Mutations in a nanobody against the META domain-containing protein of Bdellovibrio bacteriovorus, and what each one does

The target is the META domain-containing protein from Bdellovibrio bacteriovorus.
Target sequence: MKFAKSLLVLTVLAGAVTAQAQIESALEVPVSADKMEMTTSKLNGGSFLRFNTGGGQSFSLKCHQGFGDTKLMVFLKGSMMSTQLSSPVENMETCVQHLSGIQEQVNAGAGKVRIEIRHDHTLGVAAIR
Starting nanobody, the first baseline: QVQLQESGGGLVQAGGSLRLSCAASGTFHRINEMGWYRQAPGKERELVAGIDSDGSAVYADSVKGRFTISRDNAKNTVYLQMNSLKPEDTAVYYCAVYPFLSEDYEDIYKYWGQGTQVTVSS

Structure prediction before any mutation:
């Protein structure tokens, strides 16, 4: 009963092409354009990109204006567990442009979103084939 | 529905200290971020300090080194320890939180307290 758990399916990808690739773990989430919705929340001024996967499962990316900082937030809701990750970003405009870029790639045929969790606790988030 | 109850405000001499508290209650899954704002008469409300669920804190430049924010996650309570108070710190202090209202997690809205007056006399 004390076991509230977030379980990530971890795929460790080696072979970073840059000198700074310190990846702790990564996960890839299947996505499709027909389940994708982008919207802006009036209450907190944020924008999010949601993928409705059915069966009580969902995946969302949100640009959140917190107290004194902007964060890219990742929400994964599974049938048995839920996971929440966040990473600082420069500002809301840059974050929203990043979400728009992911949306464009999914519309162009990307079938997955890859989330890299780095040792410095930042996230890399990209649409991939 | 989230309700915020602030306490700890009052009148204090310059150089003195106060500790503000704010407890969140109501219907929500959990509290993500908590913080303090202040508003002096005729001025816009400004961020004083914020703290996330992992304990990482941010401060306005005007209060760094004098104020300390902390939280108790089990009680959903945020604290502001205010030391070396100056007359310029006189304001209504508002607690604010970003709760997750449901297990959906993307529903995150800011809620405000009613405010507590802090008056620093010279």
């Amino acid at each position: 009963m004390k076991f509230a758990k977030s379980l990530l399916v971890l795929t460790v990808l080696a072979g970073a092409v840059t000198a700074q690739a310190q990846i702790e773990s990564a996960l890839e989430v299947p996505v499709s354009a027909d389940k994708m919705e982008m919207t802006t929340s009036k209450l907190n001024g944020g924008s999010f990109l949601r993928f409705n996967t059915g069966g009580g499962q969902s995946f969302s990316l949100k640009c959140h204006q917190g107290f004194g900082d902007t964060k890219l937030m990742v929400f994964l809701k599974g049938s048995m567990m839920s996971t929440q990750l966040s990473s600082p970003v420069e500002n809301m405009e840059t974050c929203v442009q990043h979400l728009s870029g992911i949306q464009e790639q999914v519309n162009a045929g990307a079938g997955k979103v890859r989330i890299e969790i780095r040792h410095d606790h930042t996230l890399g988030v990209a649409a991939i084939r | 529905q989230v309700q915020l109850q602030e306490s700890g405000g009052g009148l204090v001499q310059a150089g003195g200290s106060l500790r503000l508290s704010c407890a969140a209650s109501g219907t929500f899954h959990r509290i993500n971020e908590m913080g303090w704002y202040r508003q002096a008469p005729g001025k816009e409300r400004e961020l004083v300090a914020g703290i996330d669920s992992d304990g990482s804190a941010v401060y306005a430049d005007s209060v760094k080194g004098r104020f300390t924010i902390s939280r108790d996650n089990a009680k959903n309570t945020v604290y502001l320890q205010m030391n070396s108070l100056k007359p310029e710190d006189t304001a209504v202090y508002y607690c604010a939180v970003y709760p997750f209202l449901s297990e959906d997690y993307e529903d995150i809205y800011k809620y405000w307290g009613q405010g507590t007056q802090v008056t620093v006399s010279s």
Everything below about structure or binding comes from computation; treat it as a model's reasonable guess, since nothing here was measured.

The first candidate is G35→S, in the binder's CDR1 (numbering simply runs along the chain shown). Glycine has no side chain, and here it only grazes the target's F67. Introduced into the baseline, G35→S produces a large predicted loss in binding to the target, so G35 stays. The model finds no placement for this variant that it trusts, which leaves no new contacts to read. Any replacement for glycine adds bulk, and perhaps this version of the interface has no room for it, but that is only an inference.

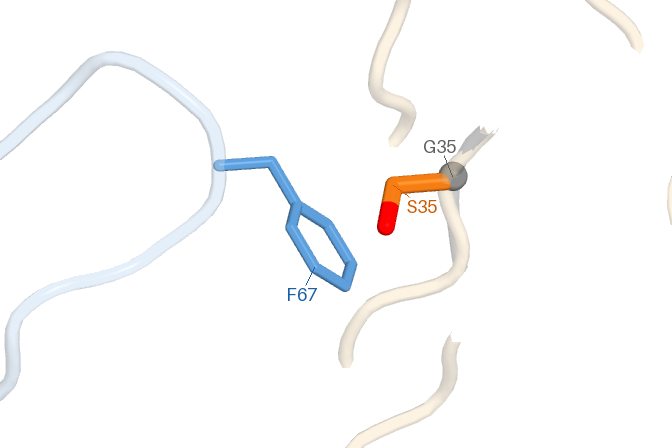
G35→S laid onto the earlier design's pose near target residue F67, with the old side chain in gray, the new one in orange and the target in blue. Only one of the repeated predictions is pictured each time, with dashes for its possible hydrogen bonds; only those that persist from model to model count as bonds in the text.

Next comes N32→Y/I108→L. N32 is in CDR1 and has slight contact with the target's M73 and Q84. I108 is in CDR3, where it packs against the target's K62 and H64. In silico, the affinity of the N32→Y/I108→L variant improves over the baseline, and both mutations carry forward. Y32 now packs properly against M73 and Q84. L108 rests on H64 and M73, and its backbone hydrogen-bonds to the target's N44, though the packing on K62 is gone. A likely reason is that a large aromatic ring covers more of M73 than a small asparagine can, but the two changes arrived together and can't be credited separately.

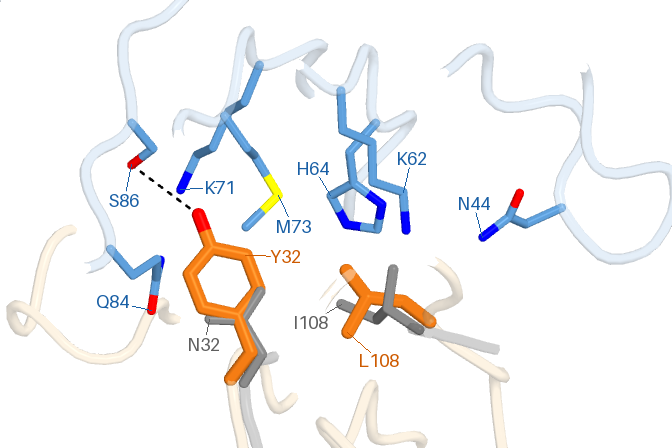
N32→Y and I108→L, with target residues N44, K62, H64, K71, M73, Q84 and S86.

The next candidate, G35→V/Y109→T, returns to position 35 and adds a change in CDR3. G35 still only grazes F67, while the binder's Y109 packs on the target's L43. The modelled consequence of G35→V/Y109→T for complex formation with the target is a large loss, and the baseline is unchanged. There is again no pose worth trusting. Threonine is much smaller than tyrosine and has no ring, so it probably covers L43 poorly, while valine puts bulk where glycine had none. Either could be responsible.

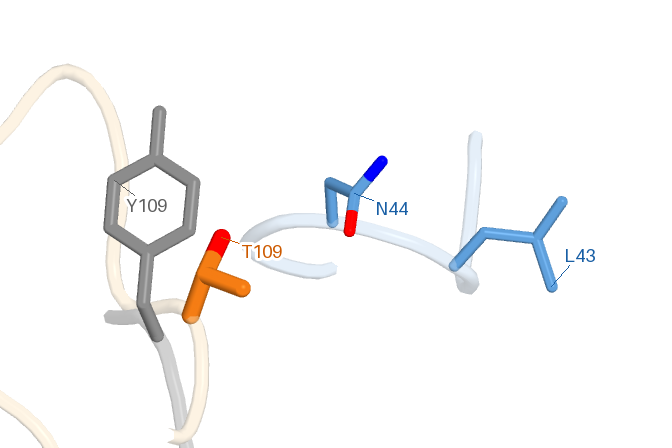
Y109→T, with target residues L43 and N44.

E33→T/D107→E pairs a CDR1 change with a CDR3 change. E33 is a busy residue: it forms a salt bridge with the target's K71, hydrogen-bonds to H64 and packs on F67, although it also sits near the like-charged D69. D107 makes only light contact with the target's S41, N44, F48 and K62. The binder with E33→T/D107→E should bind the target far less avidly than the baseline, so neither mutation is kept. No reliable pose comes out. Threonine is uncharged and cannot form the salt bridge to K71, which may be the main problem, but the pair doesn't rule out a contribution from the longer acid at 107.

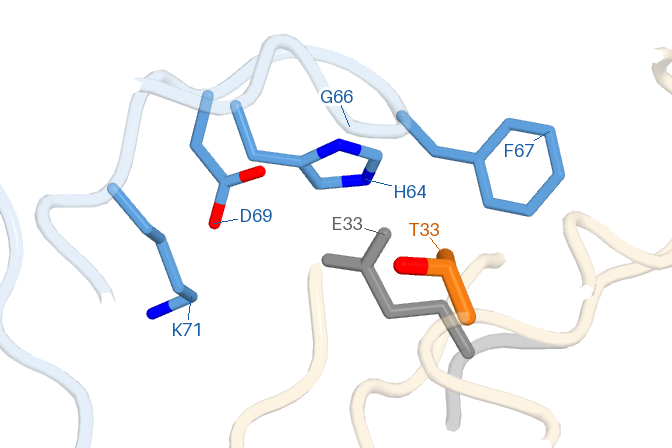
E33→T, with target residues H64, G66, F67, D69 and K71.

F100→Y/L108→I changes two CDR3 residues. In the current baseline F100 packs on the target's Q84, and L108 packs on H64 and M73 while its backbone bonds to N44. Predicted affinity class for F100→Y/L108→I: compromised, by a plain margin rather than a drastic one, and the baseline stands. Y100 actually gains, packing on F75 as well as Q84 and adding a hydrogen bond to Q84. I108 keeps the backbone bond and the packing on M73 but loses H64, and the binder's K110 no longer packs on F67. The lost packing may outweigh the new polar contact, though the contacts point both ways and don't settle it.

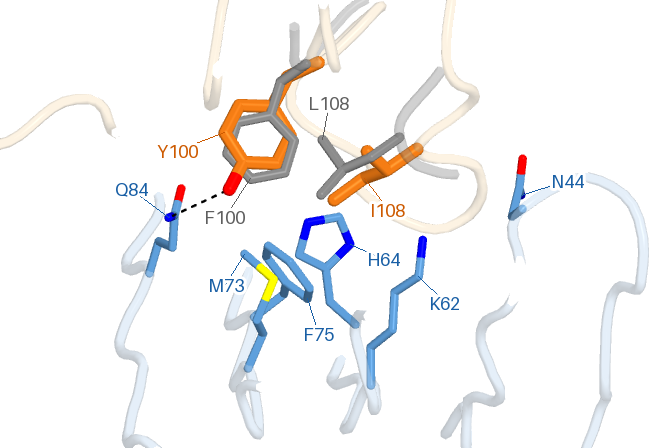
F100→Y and L108→I, with target residues N44, K62, H64, M73, F75 and Q84.

E33→P tests position 33 on its own. The glutamate still has its salt bridge to K71, its hydrogen bond to H64 and its packing on F67, with D69 close by. Benchmarked against the baseline, the E33→P variant ranks far lower for predicted binding, and E33 stays. The model offers no dependable pose. Proline has no charge to pair with K71, and its rigid ring may also disturb CDR1. Since nothing else changed, this loss does belong to position 33.

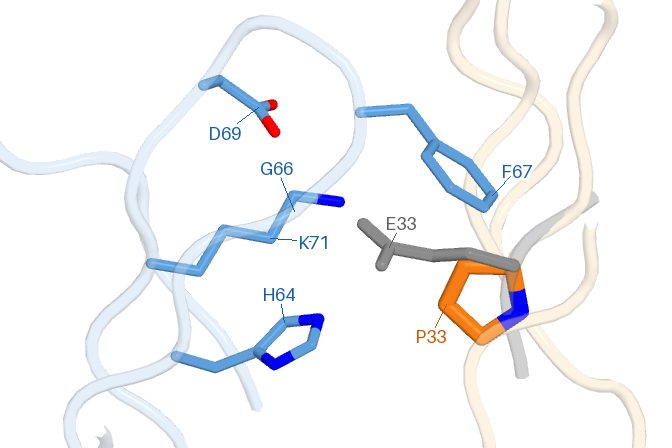
E33→P laid onto the earlier design's pose, with target residues H64, G66, F67, D69 and K71.

V58→S moves to CDR2, where V58 lightly touches the target's F67 and G68. Introduced into the baseline, V58→S produces no net change in predicted binding to the target, and it is not carried forward. The serine side chain does pick up a hydrogen bond to the backbone of F67. Serine is also smaller and less greasy than valine, so the new bond may simply be offset by lost nonpolar contact.

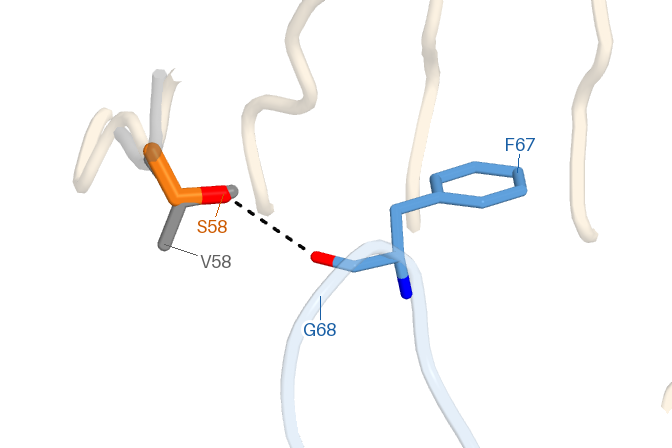
V58→S, with target residues F67 and G68.

M34→V is another CDR1 change, at a residue that only skims F67. In silico, the M34→V variant's affinity is on par with the baseline, which keeps its methionine. V34 skims F67 just as M34 did. Elsewhere the model shows the binder's D104 packing on the target's K77, D107 hydrogen-bonding to N44 and Y109 packing on N44, yet these extras bring no predicted benefit. Swapping one nonpolar side chain for another at a spot with so little contact would plausibly matter little.

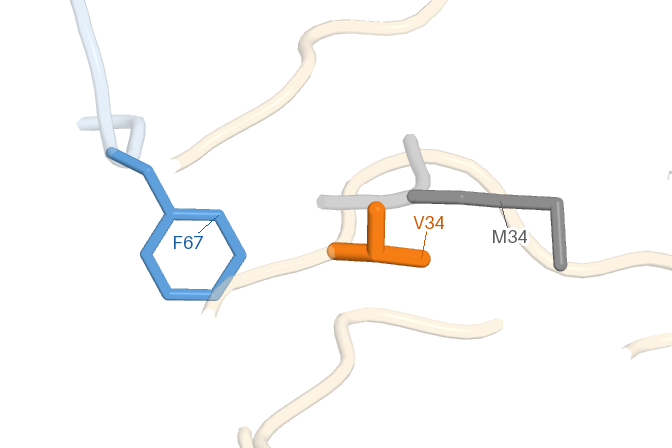
M34→V, with target residue F67.

D107→N goes back to CDR3, where D107 has only light contact with S41, N44, F48 and K62. The modelled consequence of D107→N for complex formation with the target is a gain, and N107 joins the baseline. The asparagine itself touches only N44, and lightly. Around it, the backbone of the binder's E106 now hydrogen-bonds to N44, Y105 packs on Q84 and V58 packs on G68, while R30 loses its hydrogen bond to Q84. Asparagine is about the size of aspartate and still polar but carries no charge, which may suit a spot beside the uncharged N44.

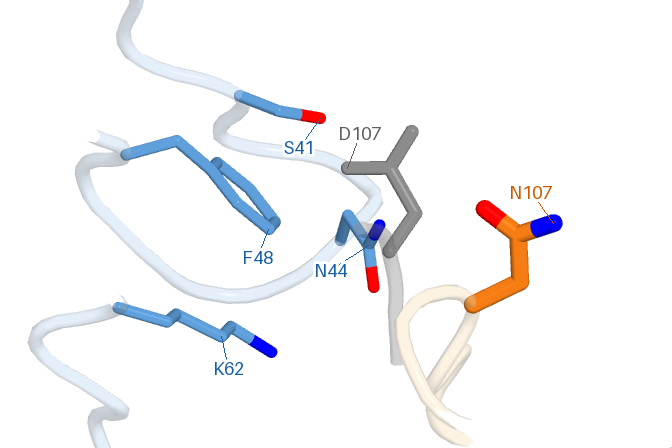
D107→N, with target residues S41, N44, F48 and K62.

G35→S/V58→N is built on that new baseline. G35 grazes F67, and V58 now packs on G68. The binder with G35→S/V58→N should bind the target more avidly than the baseline, and both mutations are kept. S35 packs on F67. N58 keeps the packing on G68 and its side chain hydrogen-bonds to the backbone of F67. Asparagine is larger than serine, which may be how it makes that bond and still reaches G68. G35→S was strongly unfavorable in the original design, so its effect appears to depend on its surroundings, and this pair doesn't show which mutation helps.

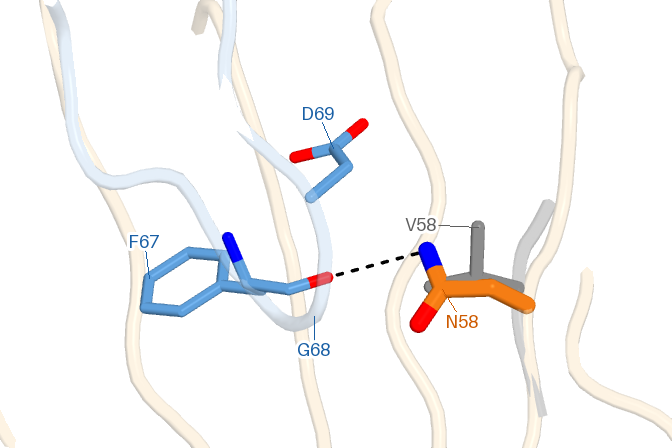
V58→N, with target residues F67, G68 and D69.

L108→P changes a CDR3 residue whose backbone bonds to N44 and whose side chain packs on M73. Predicted affinity class for L108→P: severely compromised, so L108 stays. No trustworthy pose emerges. Proline restricts the backbone, and that probably upsets the loop shape on which the N44 bond depends.

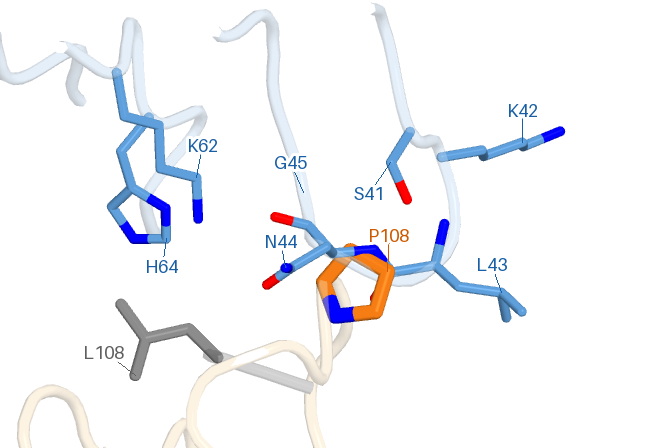
L108→P laid onto the earlier design's pose, with target residues S41, K42, L43, N44, G45, K62 and H64.

V97→L/Y98→I alters two neighbors in CDR3. V97 just brushes F67. Y98 does much more, packing on H64 and F67 while its side chain hydrogen-bonds to the backbone of Q65. Benchmarked against the baseline, the V97→L/Y98→I variant ranks far lower for predicted binding, and neither mutation is kept. The pose is again unreliable. Isoleucine has neither an aromatic ring nor a hydroxyl, so it can't replace what Y98 does, which makes it the likelier culprit, though the pair doesn't prove that.

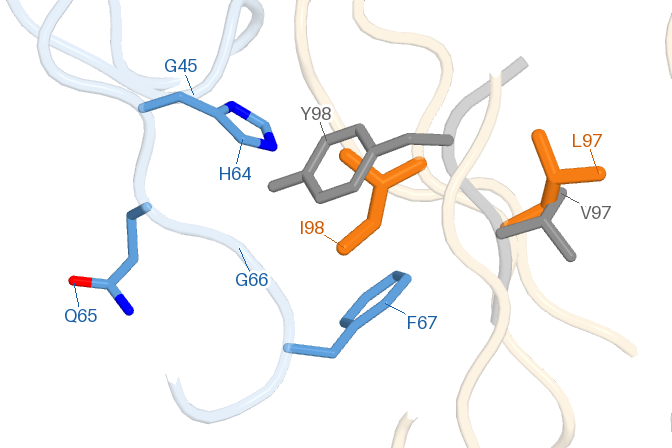
V97→L and Y98→I laid onto the earlier design's pose, with target residues G45, H64, Q65, G66 and F67.

R30→Y is in CDR1, where R30 by now has only faint contact with Q84. Introduced into the baseline, R30→Y produces a large predicted loss in binding to the target, and R30 remains. Y30 makes no lasting contact with the target. N58 also stops packing on G68, and Y105 stops packing on S82 and Q84. Those knock-on losses may explain part of the drop, but R30's own contact was so slight that its size remains largely unexplained.

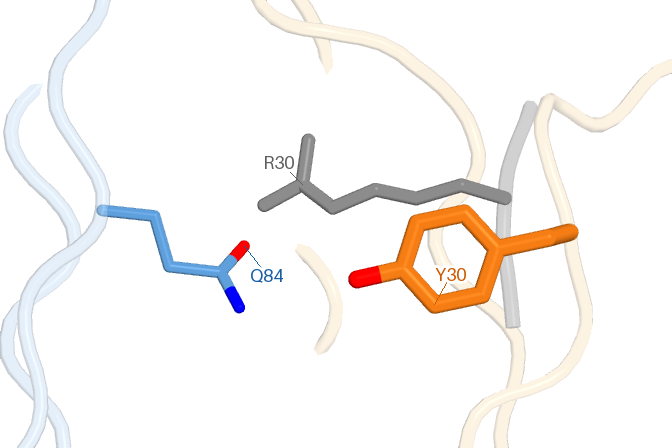
R30→Y, with target residue Q84.

S35→K replaces the CDR1 serine that packs on F67. In silico, the S35→K variant's affinity declines sharply relative to the baseline, which keeps S35. There is no confident placement to inspect. Lysine is long and charged, and probably fits badly in the small space beside an aromatic residue.

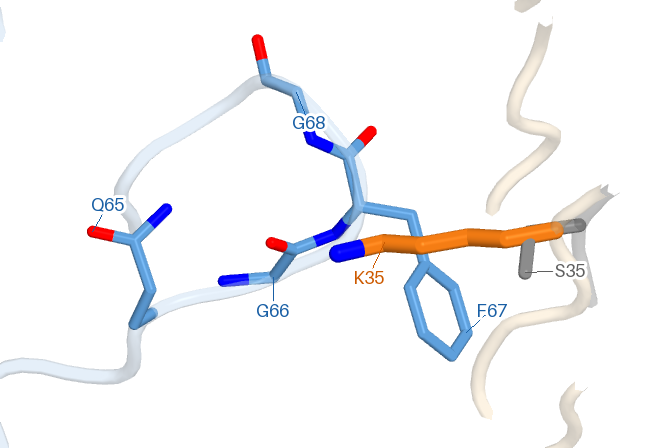
S35→K laid onto the earlier design's pose, with target residues Q65, G66, F67 and G68.

E33→Y/Y98→A changes two contact-rich residues at once. E33 has its salt bridge to K71, its hydrogen bond to H64 and its packing on F67, with D69 nearby. Y98 packs on H64 and F67 and hydrogen-bonds to the backbone of Q65. The modelled consequence of E33→Y/Y98→A for complex formation with the target is a large loss, and the baseline is unchanged. No pose can be relied on. Tyrosine lacks the charge to pair with K71, and alanine lacks both the ring and the hydroxyl of Y98, so both changes plausibly hurt, in proportions this pair can't reveal.

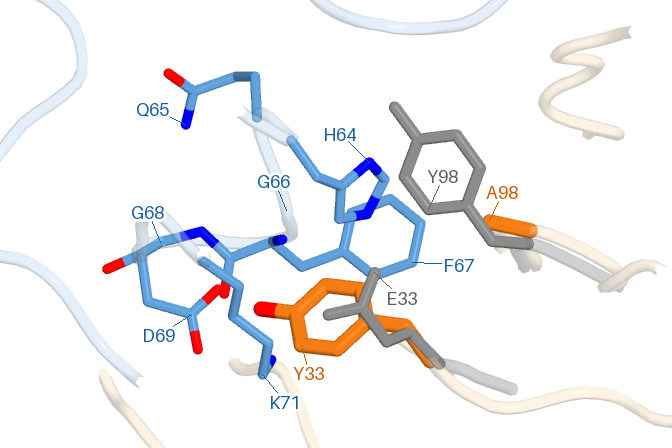
E33→Y and Y98→A laid onto the earlier design's pose, with target residues H64, Q65, G66, F67, G68, D69 and K71.

The overall best is therefore the baseline carrying N32→Y, G35→S, V58→N, D107→N and I108→L. It is predicted to bind far better than the starting nanobody, with moderate confidence in the modelled interface.
Final design: QVQLQESGGGLVQAGGSLRLSCAASGTFHRIYEMSWYRQAPGKERELVAGIDSDGSANYADSVKGRFTISRDNAKNTVYLQMNSLKPEDTAVYYCAVYPFLSEDYENLYKYWGQGTQVTVSS

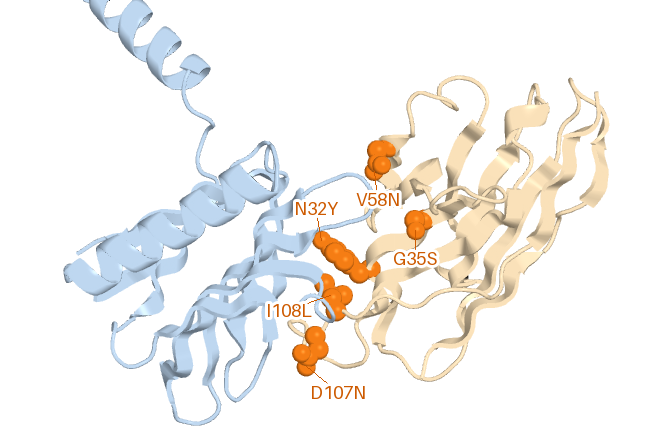
The whole final complex, with the target in pale blue, the binder in pale orange and the side chains that differ from the start as orange spheres.

So what does this target want from a binder? The predictions favor an acid at binder position 33, facing the target's K71 and H64. Threonine, proline and tyrosine all did badly there, and proline did so alone. Around the target's F67, they favor a tyrosine at 98, small residues at 35 and a polar side chain at 58 that can reach F67's backbone. Position 35 needs care: serine sits in the best design but failed in the original one, lysine failed even in the improved one, and valine failed alongside another change.

Near the target's M73 and N44, the predictions favor tyrosine at 32, leucine at 108 and asparagine at 107, though 32 was only tested with a partner. Proline at 108 is one to avoid, and isoleucine there looks weaker, with the doubt that it was always swapped together with another residue. Keep R30 even though its contacts look minor, and preferably Y109, whose only replacement was tested in a pair. In the final model, Y105 packs on F75, S82, T83 and Q84, and E106 forms a salt bridge with R50. Neither was ever mutated, so their importance is inferred from contacts alone.